Antibody Fv designs against a DUF2470 domain-containing protein

Target sequence: MSGHRPDPGGPAIRSRNSRTSIPTTAEASAWAEVLVRRRLLHATVLAPSGQWLVQTSSQAPVRVLDGPADMVDLAADIQHHTRTTRTRTR

Starting Fv, numbered sequentially along each chain: VH: EVQLQESGAELMKPGASVKISCKATGYEIYPRSIEWIKQRPGHSLEWIGEIDIEDGDTYYNEKVKGKVTFTADASSNTAYMQLSSLTSEDSAVYYCARGLNTLRYWGQGTTLTVSS VL: DIELTQSPATLSVTPGDSVSLSCRASQSVDYRLHWYQQKSHESPRLLIKYAELRVSGIPSRFSGSGSGTDFTLSINSVETEDFGVYFCQQNLQDTLTFGGGTKLDIK

The two are predicted to dock like this:
């Protein structure tokens, strides 16, 4: 067990989303589809307001994401968690 | 709803140490680190650092190296910040905050007064 | 560290005025610039994230714009509840930094 984060390529606060323009709805929808297909999220729905309704499991509360950048950052966090969990269990 | 509850105000003498707590309750989708922020009277907000309650990972602002130590208790979902060798420069309100890559949820603040 | 310079330091207005608050970064923060409101004796409140995305529950009179180094928070028709201090904050780097704040005062 390590009490430090790897800095190079780690999905810490800023490295996983170093890009110059705000993500689009199309990019966020692509990530939402991938996460549901890979069963890393239970469900996502893009509301008419442009918000995303997200549920991590069938029993988890629905959470509201305000826009595309939130979805992309969530995807980055899930990928970091998945990689960390796989590393520990391997 | 995510809520962050901090420990109460502290009145301390120079040279002492103090430990401030931040208890997180409520559901957060993939919750990340608890962030600690300092605000001296009449000054802006100053980021102190962060701790991940689940794995204990920490990252400190270089300016506070040696002054601050973060710990956490995952079973109680509580983060702690210890300040050592207190001086009047440590008198401030200390906030904990959390959110998905932004500071969406804030504790109520802990006022620390260090006086001779 | 990335420095954030907010201007003006204080802005005195009458309710109903429309205002713009500036935040300039010492180097590009892309779109990772966020705005907070802090009223007297309260914790900061997130208003706008990622330069332009209004947080759910924040009134539509608040809007954000900009990218890179120059950012603006706009308040269309200031209400009495809007007086307080506004901070910008970046999280492009691991070390988070805040601007010095703009105090919005009643004239």
């Amino acid at each position: 067990m390590s009490g430090h984060r790897p800095d190079p390529g780690g999905p810490a606060i800023r490295s996983r989303n170093s890009r110059t323009s705000i993500p689009t709805t199309a990019e966020a929808s692509a990530w939402a589809e991938v996460l549901v297909r890979r069963r890393l999220l239970h469900a996502t729905v893009l509301a008419p307001s442009g918000q995303w309704l997200v549920q991590t499991s069938s029993q988890a509360p629905v959470r509201v994401l305000d826009g595309p950048a939130d979805m992309v950052d969530l995807a980055a966090d899930i990928q970091h968690h998945t990689r960390t969990t796989r590393t520990r269990t391997r | 709803e995510v809520q962050l509850q901090e420990s109460g105000a502290e009145l301390m003498k120079p040279g002492a140490s103090v430990k401030i707590s931040c208890k997180a309750t409520g559901y957060e989708i993939y919750p990340r680190s608890i962030e600690w922020i300092k605000q001296r009277p009449g000054h802006s907000l100053e980021w102190i650092g962060e701790i991940d309650i689940e794995d204990g990972d920490t990252y400190y602002n270089e300016k506070v190296k040696g002054k601050v130590t973060f710990t956490a208790d995952a079973s109680s979902n509580t983060a702690y910040m210890q300040l050592s060798s207190l001086t009047s420069e440590d008198s401030a309100v200390y906030y904990c905050a959390r959110g998905l890559n932004t500071l969406r949820y804030w504790g109520q603040g802990t006022t620390l007064t260090v006086s001779s | 560290d990335i420095e954030l310079t907010q201007s003006p330091a204080t802005l005195s207005v009458t309710p109903g005025d429309s205002v713009s608050l500036s935040c300039r970064a010492s180097q590009s923060v892309d779109y990772r610039l966020h705005w907070y409101q802090q009223k007297s004796h309260e914790s900061p409140r997130l208003l706008i994230k990622y330069a332009e995305l209004r947080v759910s529950g924040i009134p539509s009179r608040f809007s954000g714009s900009g990218s890179g180094t120059d950012f603006t928070l706009s308040i269309n028709s200031v209400e009495t509840e809007d007086f307080g201090v506004y901070f910008c904050q970046q999280n492009l780097q691991d070390t988070l930094t805040f601007g010095g704040g703009t105090k919005l005062d009643i004239k």

All structures here were computed, and the binding outcomes are predictions drawn from them, not measurements.

Variant 1. Our model suggested that VL D30E with VL V55H hindered recognition of the target, so the starting design remained the template. In a shifted pose, VL E30 kept the CDR-L1 contact with target R19, hydrogen-bonded to its backbone and reached T20. VL H55, like the valine, only grazed target D66. These contacts did not explain the loss.

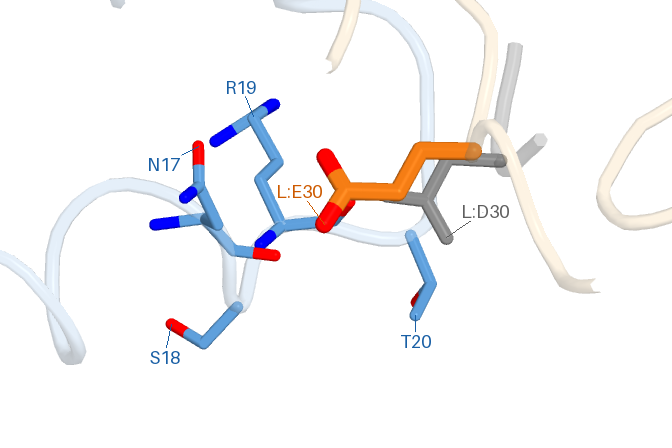
VL D30E near target R19 and T20, with the old side chain gray, the new one orange and target residues blue. Throughout, dashed lines are the polar contacts of just the one model drawn; the discussion ignores those that don't recur across predictions.

Variant 2. With VH Y30F, predicted affinity held steady, and the template was kept. Without its hydroxyl, this CDR-H1 ring moved from target I78 and H81 to L41, T56 and L74 as the pose changed, apparently trading one partly hydrophobic patch for another.

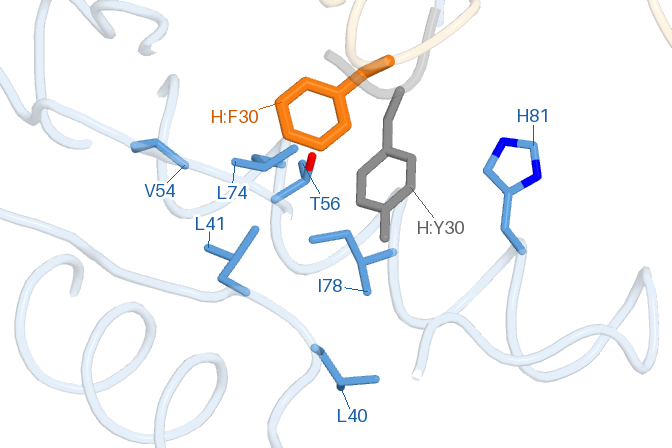
VH Y30F with target L41, T56, L74, I78 and H81.

Variant 3. Our calculations indicated that VH D57Q was neutral toward complex formation, and it was not kept. This CDR-H2 position stayed peripheral, brushing target S2 and R5 before and R88 afterward. The binder resettled with salt bridges from VH E35 and E50 to target R14, for no net benefit.

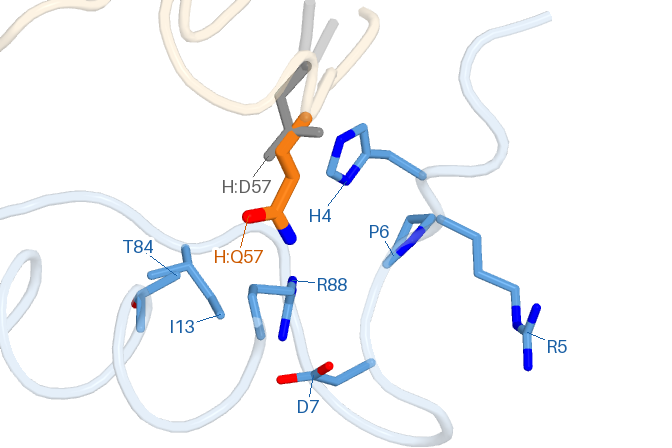
VH D57Q with target R5, I13 and R88.

Variant 4. Introducing VL Y31H lowered predicted binding, and the template stood. The tyrosine had lain against target R19, S21, I22 and P23, whereas the variant could not be placed with confidence. The smaller, more polar imidazole probably covered this loop less well.

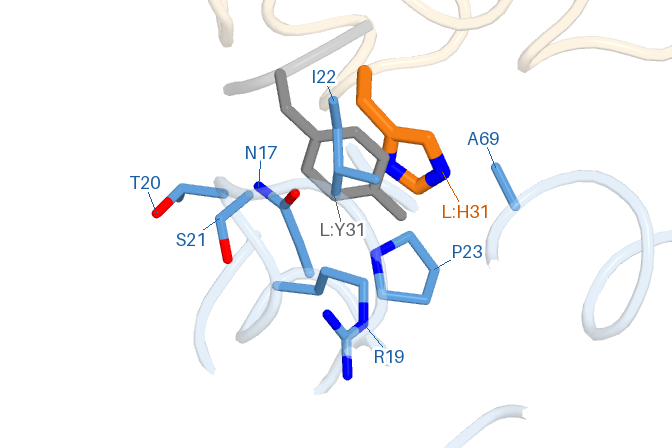
VL Y31H beside target R19, S21, I22 and P23.

Variant 5. The variant carrying VH D57I and VL Y31R was predicted to bind far worse than the template and was dropped. No reliable pose emerged. VH D57 had made little contact, so suspicion fell on replacing the VL Y31 ring with a flexible cation near target R19, although the mutations were not separated.

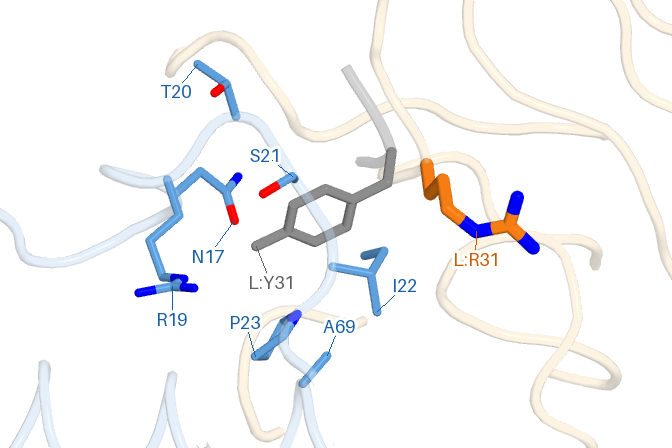
VL Y31R beside target R19, S21, I22 and P23.

Variant 6. VH Y27E was neutral for predicted binding and was not adopted. The glutamate lost the tyrosine's hydrogen bond to target T56 and its packing against A60 and R63, but retained the P61 contact and a backbone hydrogen bond to R63. In the altered pose VH I29 reached target L65, perhaps compensating.

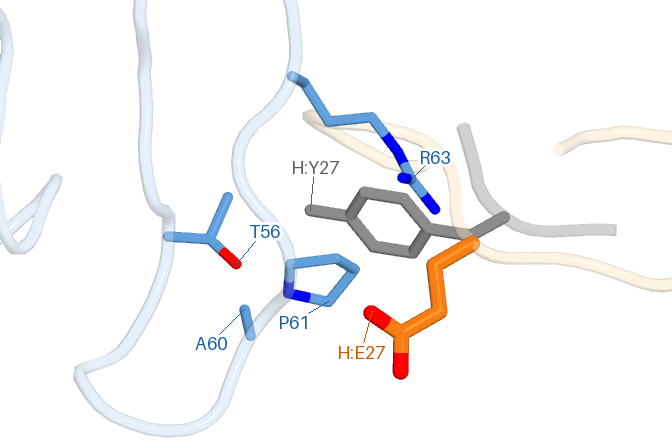
VH Y27E with target T56, A60, P61 and R63.

Variant 7. Our model suggested that VL D30S with VL L53I had little effect on recognition, leaving the template unchanged. The pose moved, and VL S30 hydrogen-bonded to the target R19 backbone in place of the aspartate's packing. In CDR-L2, VL I53 exchanged the leucine's contacts with target D66 and G67 for I22.

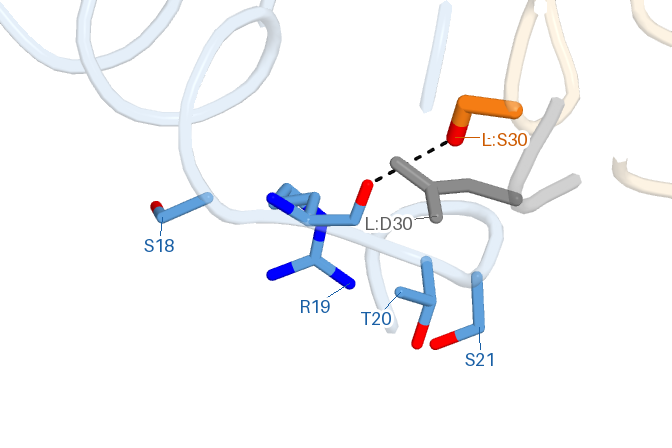
VL D30S near target S18, R19 and T20.

Variant 8. With VL D30N and VL N91D, predicted affinity rose, and this design became the template. VL N30 bonded to the target R19 backbone and touched T20. In CDR-L3, position 91 went from skimming target R14 to making a backbone hydrogen bond with R16. The new pose added salt bridges from VH E35 to target R14 and from VH D57 to target R88. An extra acid plausibly suited this arginine-rich loop, and the R19 bond had appeared before without benefit, but neither mutation was tested alone.

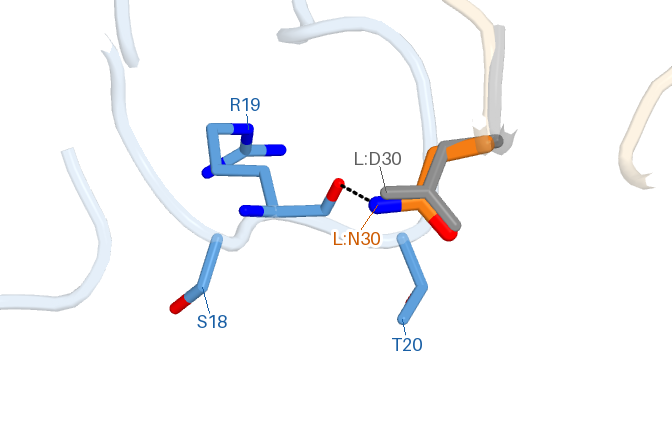
VL D30N near target S18, R19 and T20.

Variant 9. Our calculations indicated that VH Y30K with VH D52Y strongly disfavored complex formation, and both were discarded. VH Y30 had contacted target I78 and the L40 backbone, while the lysine found no lasting partner. VH Y52 left the aspartate's contact with target I13 for D77 and H81. The pose shifted, breaking the salt bridge from VH E35 to target R14 and the contact of VH I29 with target L74. This wider disruption may have caused the drop.

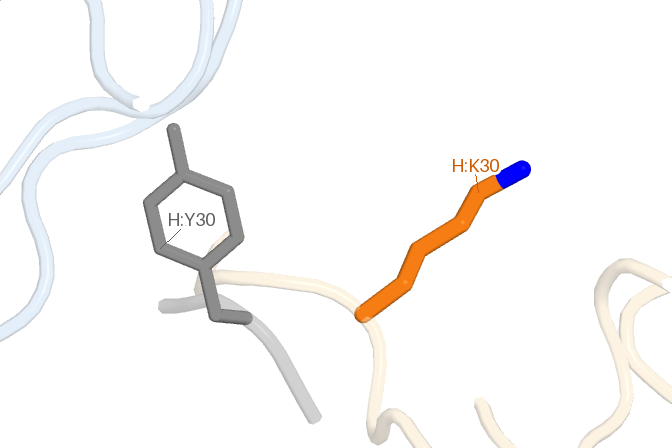
VH Y30K, with the old binder laid onto the new pose and no target residue near enough to draw.

Variant 10. Introducing VH N101Q and VL E52W reduced predicted binding, so the template was retained. In CDR-H3, the asparagine had hydrogen-bonded to target D73 and the S15 backbone, but the longer glutamine merely rested against D73. VL W52 packed against target I22, which the glutamate had only grazed. The lost hydrogen bonds may have outweighed that added contact.

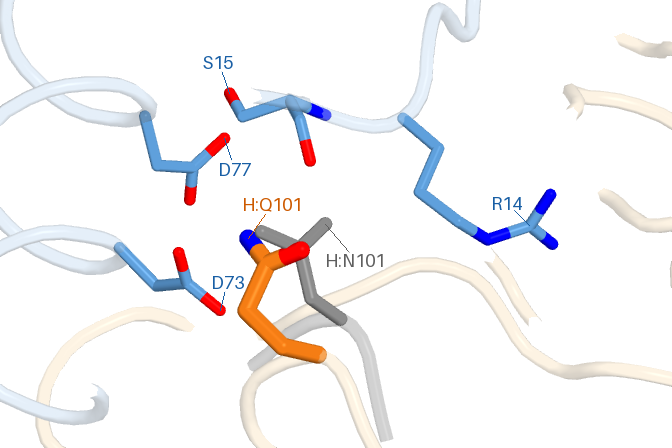
VH N101Q with target R14, S15, D73 and D77.

Variant 11. The VH D55Y and VH Y105E variant was judged equivalent to the template in predicted binding and was set aside. VH Y55 kept the contact with target R88 and added a hydrogen bond to H81, while VH E105 lost the tyrosine's bond to target R63. VH R104 gained a salt bridge to target D66. Gains and losses may have cancelled.

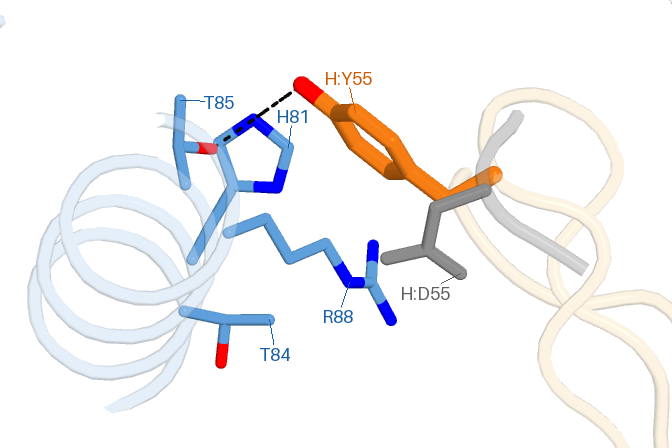
VH D55Y with target H81 and R88.

Variant 12. VH S33Y was favorable for predicted binding and joined the template. The serine in CDR-H1 had touched only target I13. The tyrosine packed against target I13, R14 and D77, and hydrogen-bonded to the I13 backbone, D77 and H81. Its long, polar-tipped ring seemed to bridge the target's loop and helix, outweighing a lost salt bridge from VH R32 to target D77.

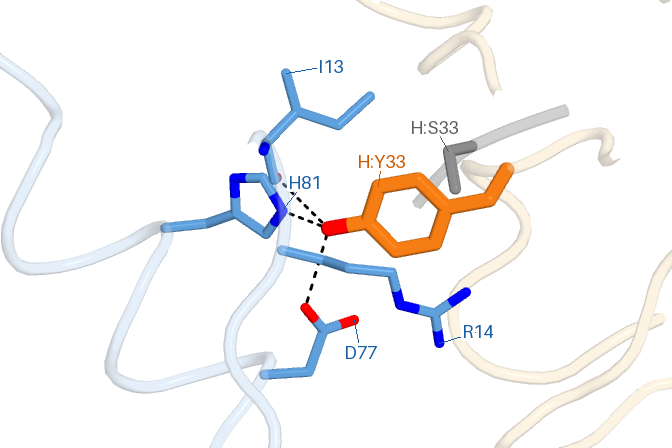
VH S33Y with target I13, R14, D77 and H81.

Variant 13. Our model suggested that VH E50I left recognition essentially unchanged, and it was not carried forward. Isoleucine lay against target I13 and R14 as the glutamate had, implying that the charge of this CDR-H2 residue was dispensable.

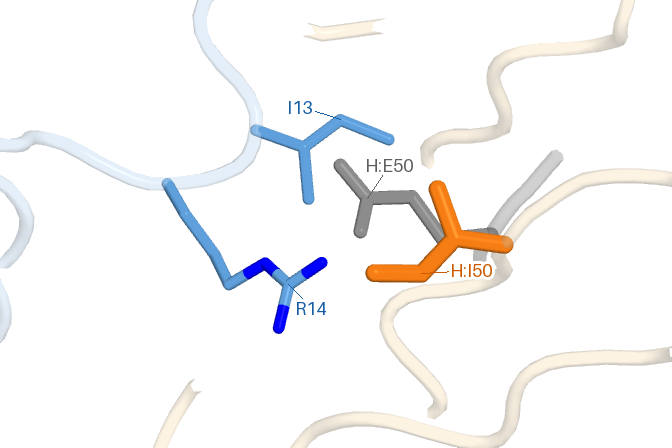
VH E50I with target I13 and R14.

Variant 14. With VL Y31S, predicted affinity fell sharply, and the template stayed. The tyrosine had hydrogen-bonded to target N17 and covered R19, S21, I22 and P23, whereas serine reached only I22. Together with the histidine and arginine results, this pointed to a need for a broad aromatic surface.

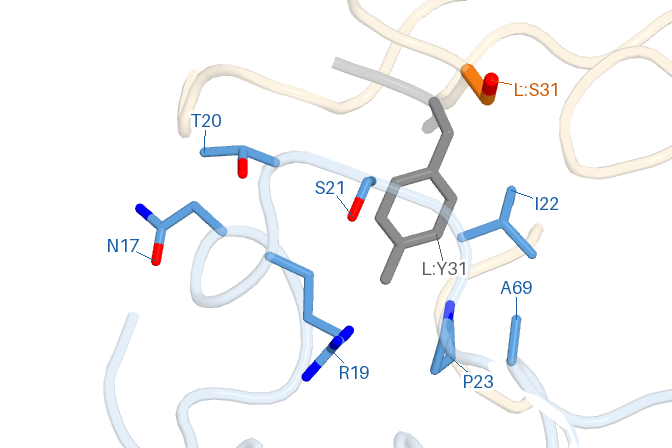
VL Y31S beside target N17, R19, S21, I22 and P23.

Variant 15. Our calculations indicated that VH Y30F with VH N101R favored complex formation, and the pair entered the template. VH R101 kept the contact with target D73, formed a salt bridge to D77 and bonded to the S15 backbone, despite lying near the positive R14. VH F30 still touched target D77 and I78 but lost L74, H81 and a hydrogen bond to the D77 backbone. VL D94 also gained a salt bridge to target R16. Since VH Y30F had been neutral on an earlier template, arginine's fit to the acidic helix was the likelier cause, though it was not isolated.

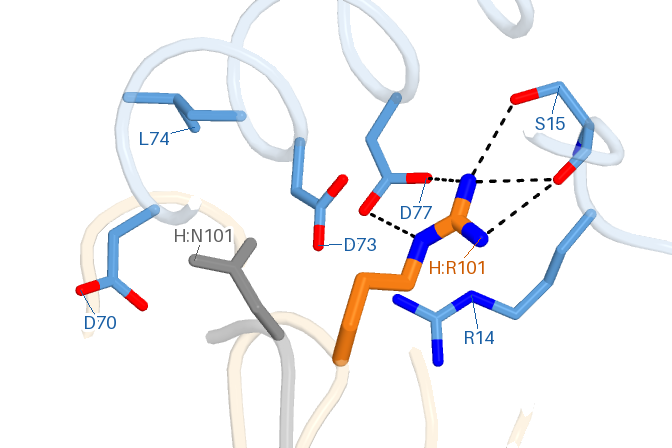
VH N101R with target R14, S15, D73 and D77.

Variant 16. Introducing VH F30P left predicted binding intact, and the template was kept. The phenylalanine had packed against target D77 and I78, while proline made only glancing contact with L74 and D77. The aromatic ring therefore seemed to contribute little in this template.

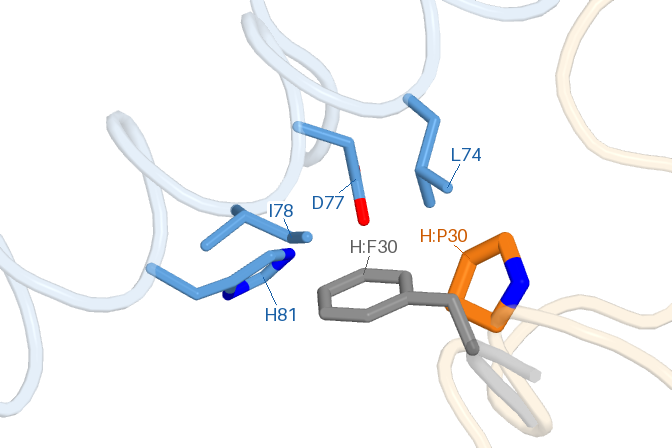
VH F30P with target L74, D77, I78 and H81.

The best design was variant 15, carrying VH Y30F, S33Y and N101R and VL D30N and N91D. It had a confidently modelled interface and was predicted to bind far better than the starting Fv.

Final sequence: VH: EVQLQESGAELMKPGASVKISCKATGYEIFPRYIEWIKQRPGHSLEWIGEIDIEDGDTYYNEKVKGKVTFTADASSNTAYMQLSSLTSEDSAVYYCARGLRTLRYWGQGTTLTVSS VL: DIELTQSPATLSVTPGDSVSLSCRASQSVNYRLHWYQQKSHESPRLLIKYAELRVSGIPSRFSGSGSGTDFTLSINSVETEDFGVYFCQQDLQDTLTFGGGTKLDIK

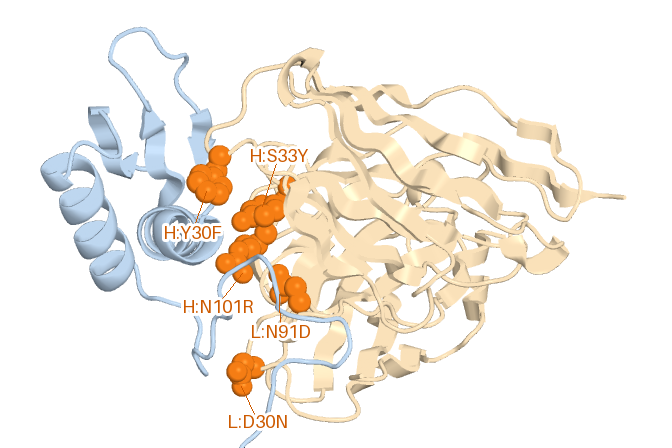
The final complex, with the target pale blue, the binder pale orange and side chains that differ from the start as orange spheres.

The predictions favored a binder that held both the target's arginine-rich loop and its acidic helix. On the loop, the clearest preferences were tyrosine at VL 31, covering target R19 through P23, and tyrosine at VH 33. The latter's packing against target I13 and R14 persisted in the final model, though its hydrogen bonds did not. Acids at VH 35 and VL 94 paired with target R14 and R16, and the favored VL N30 and D91 combination lay along the same loop.

On the acidic side, the models favored positive side chains: VH R101 against target D77, VL R32 against D73, and VL K49 against D66 and D70. The two VL residues were never varied, so their importance was inferred from contacts alone. VH 27, 30, 50 and 57 each tolerated at least one substitution. The predictions argued most clearly against replacing VL Y31, and also against the pairs VH Y30K with D52Y, VH N101Q with VL E52W, and VL D30E with V55H.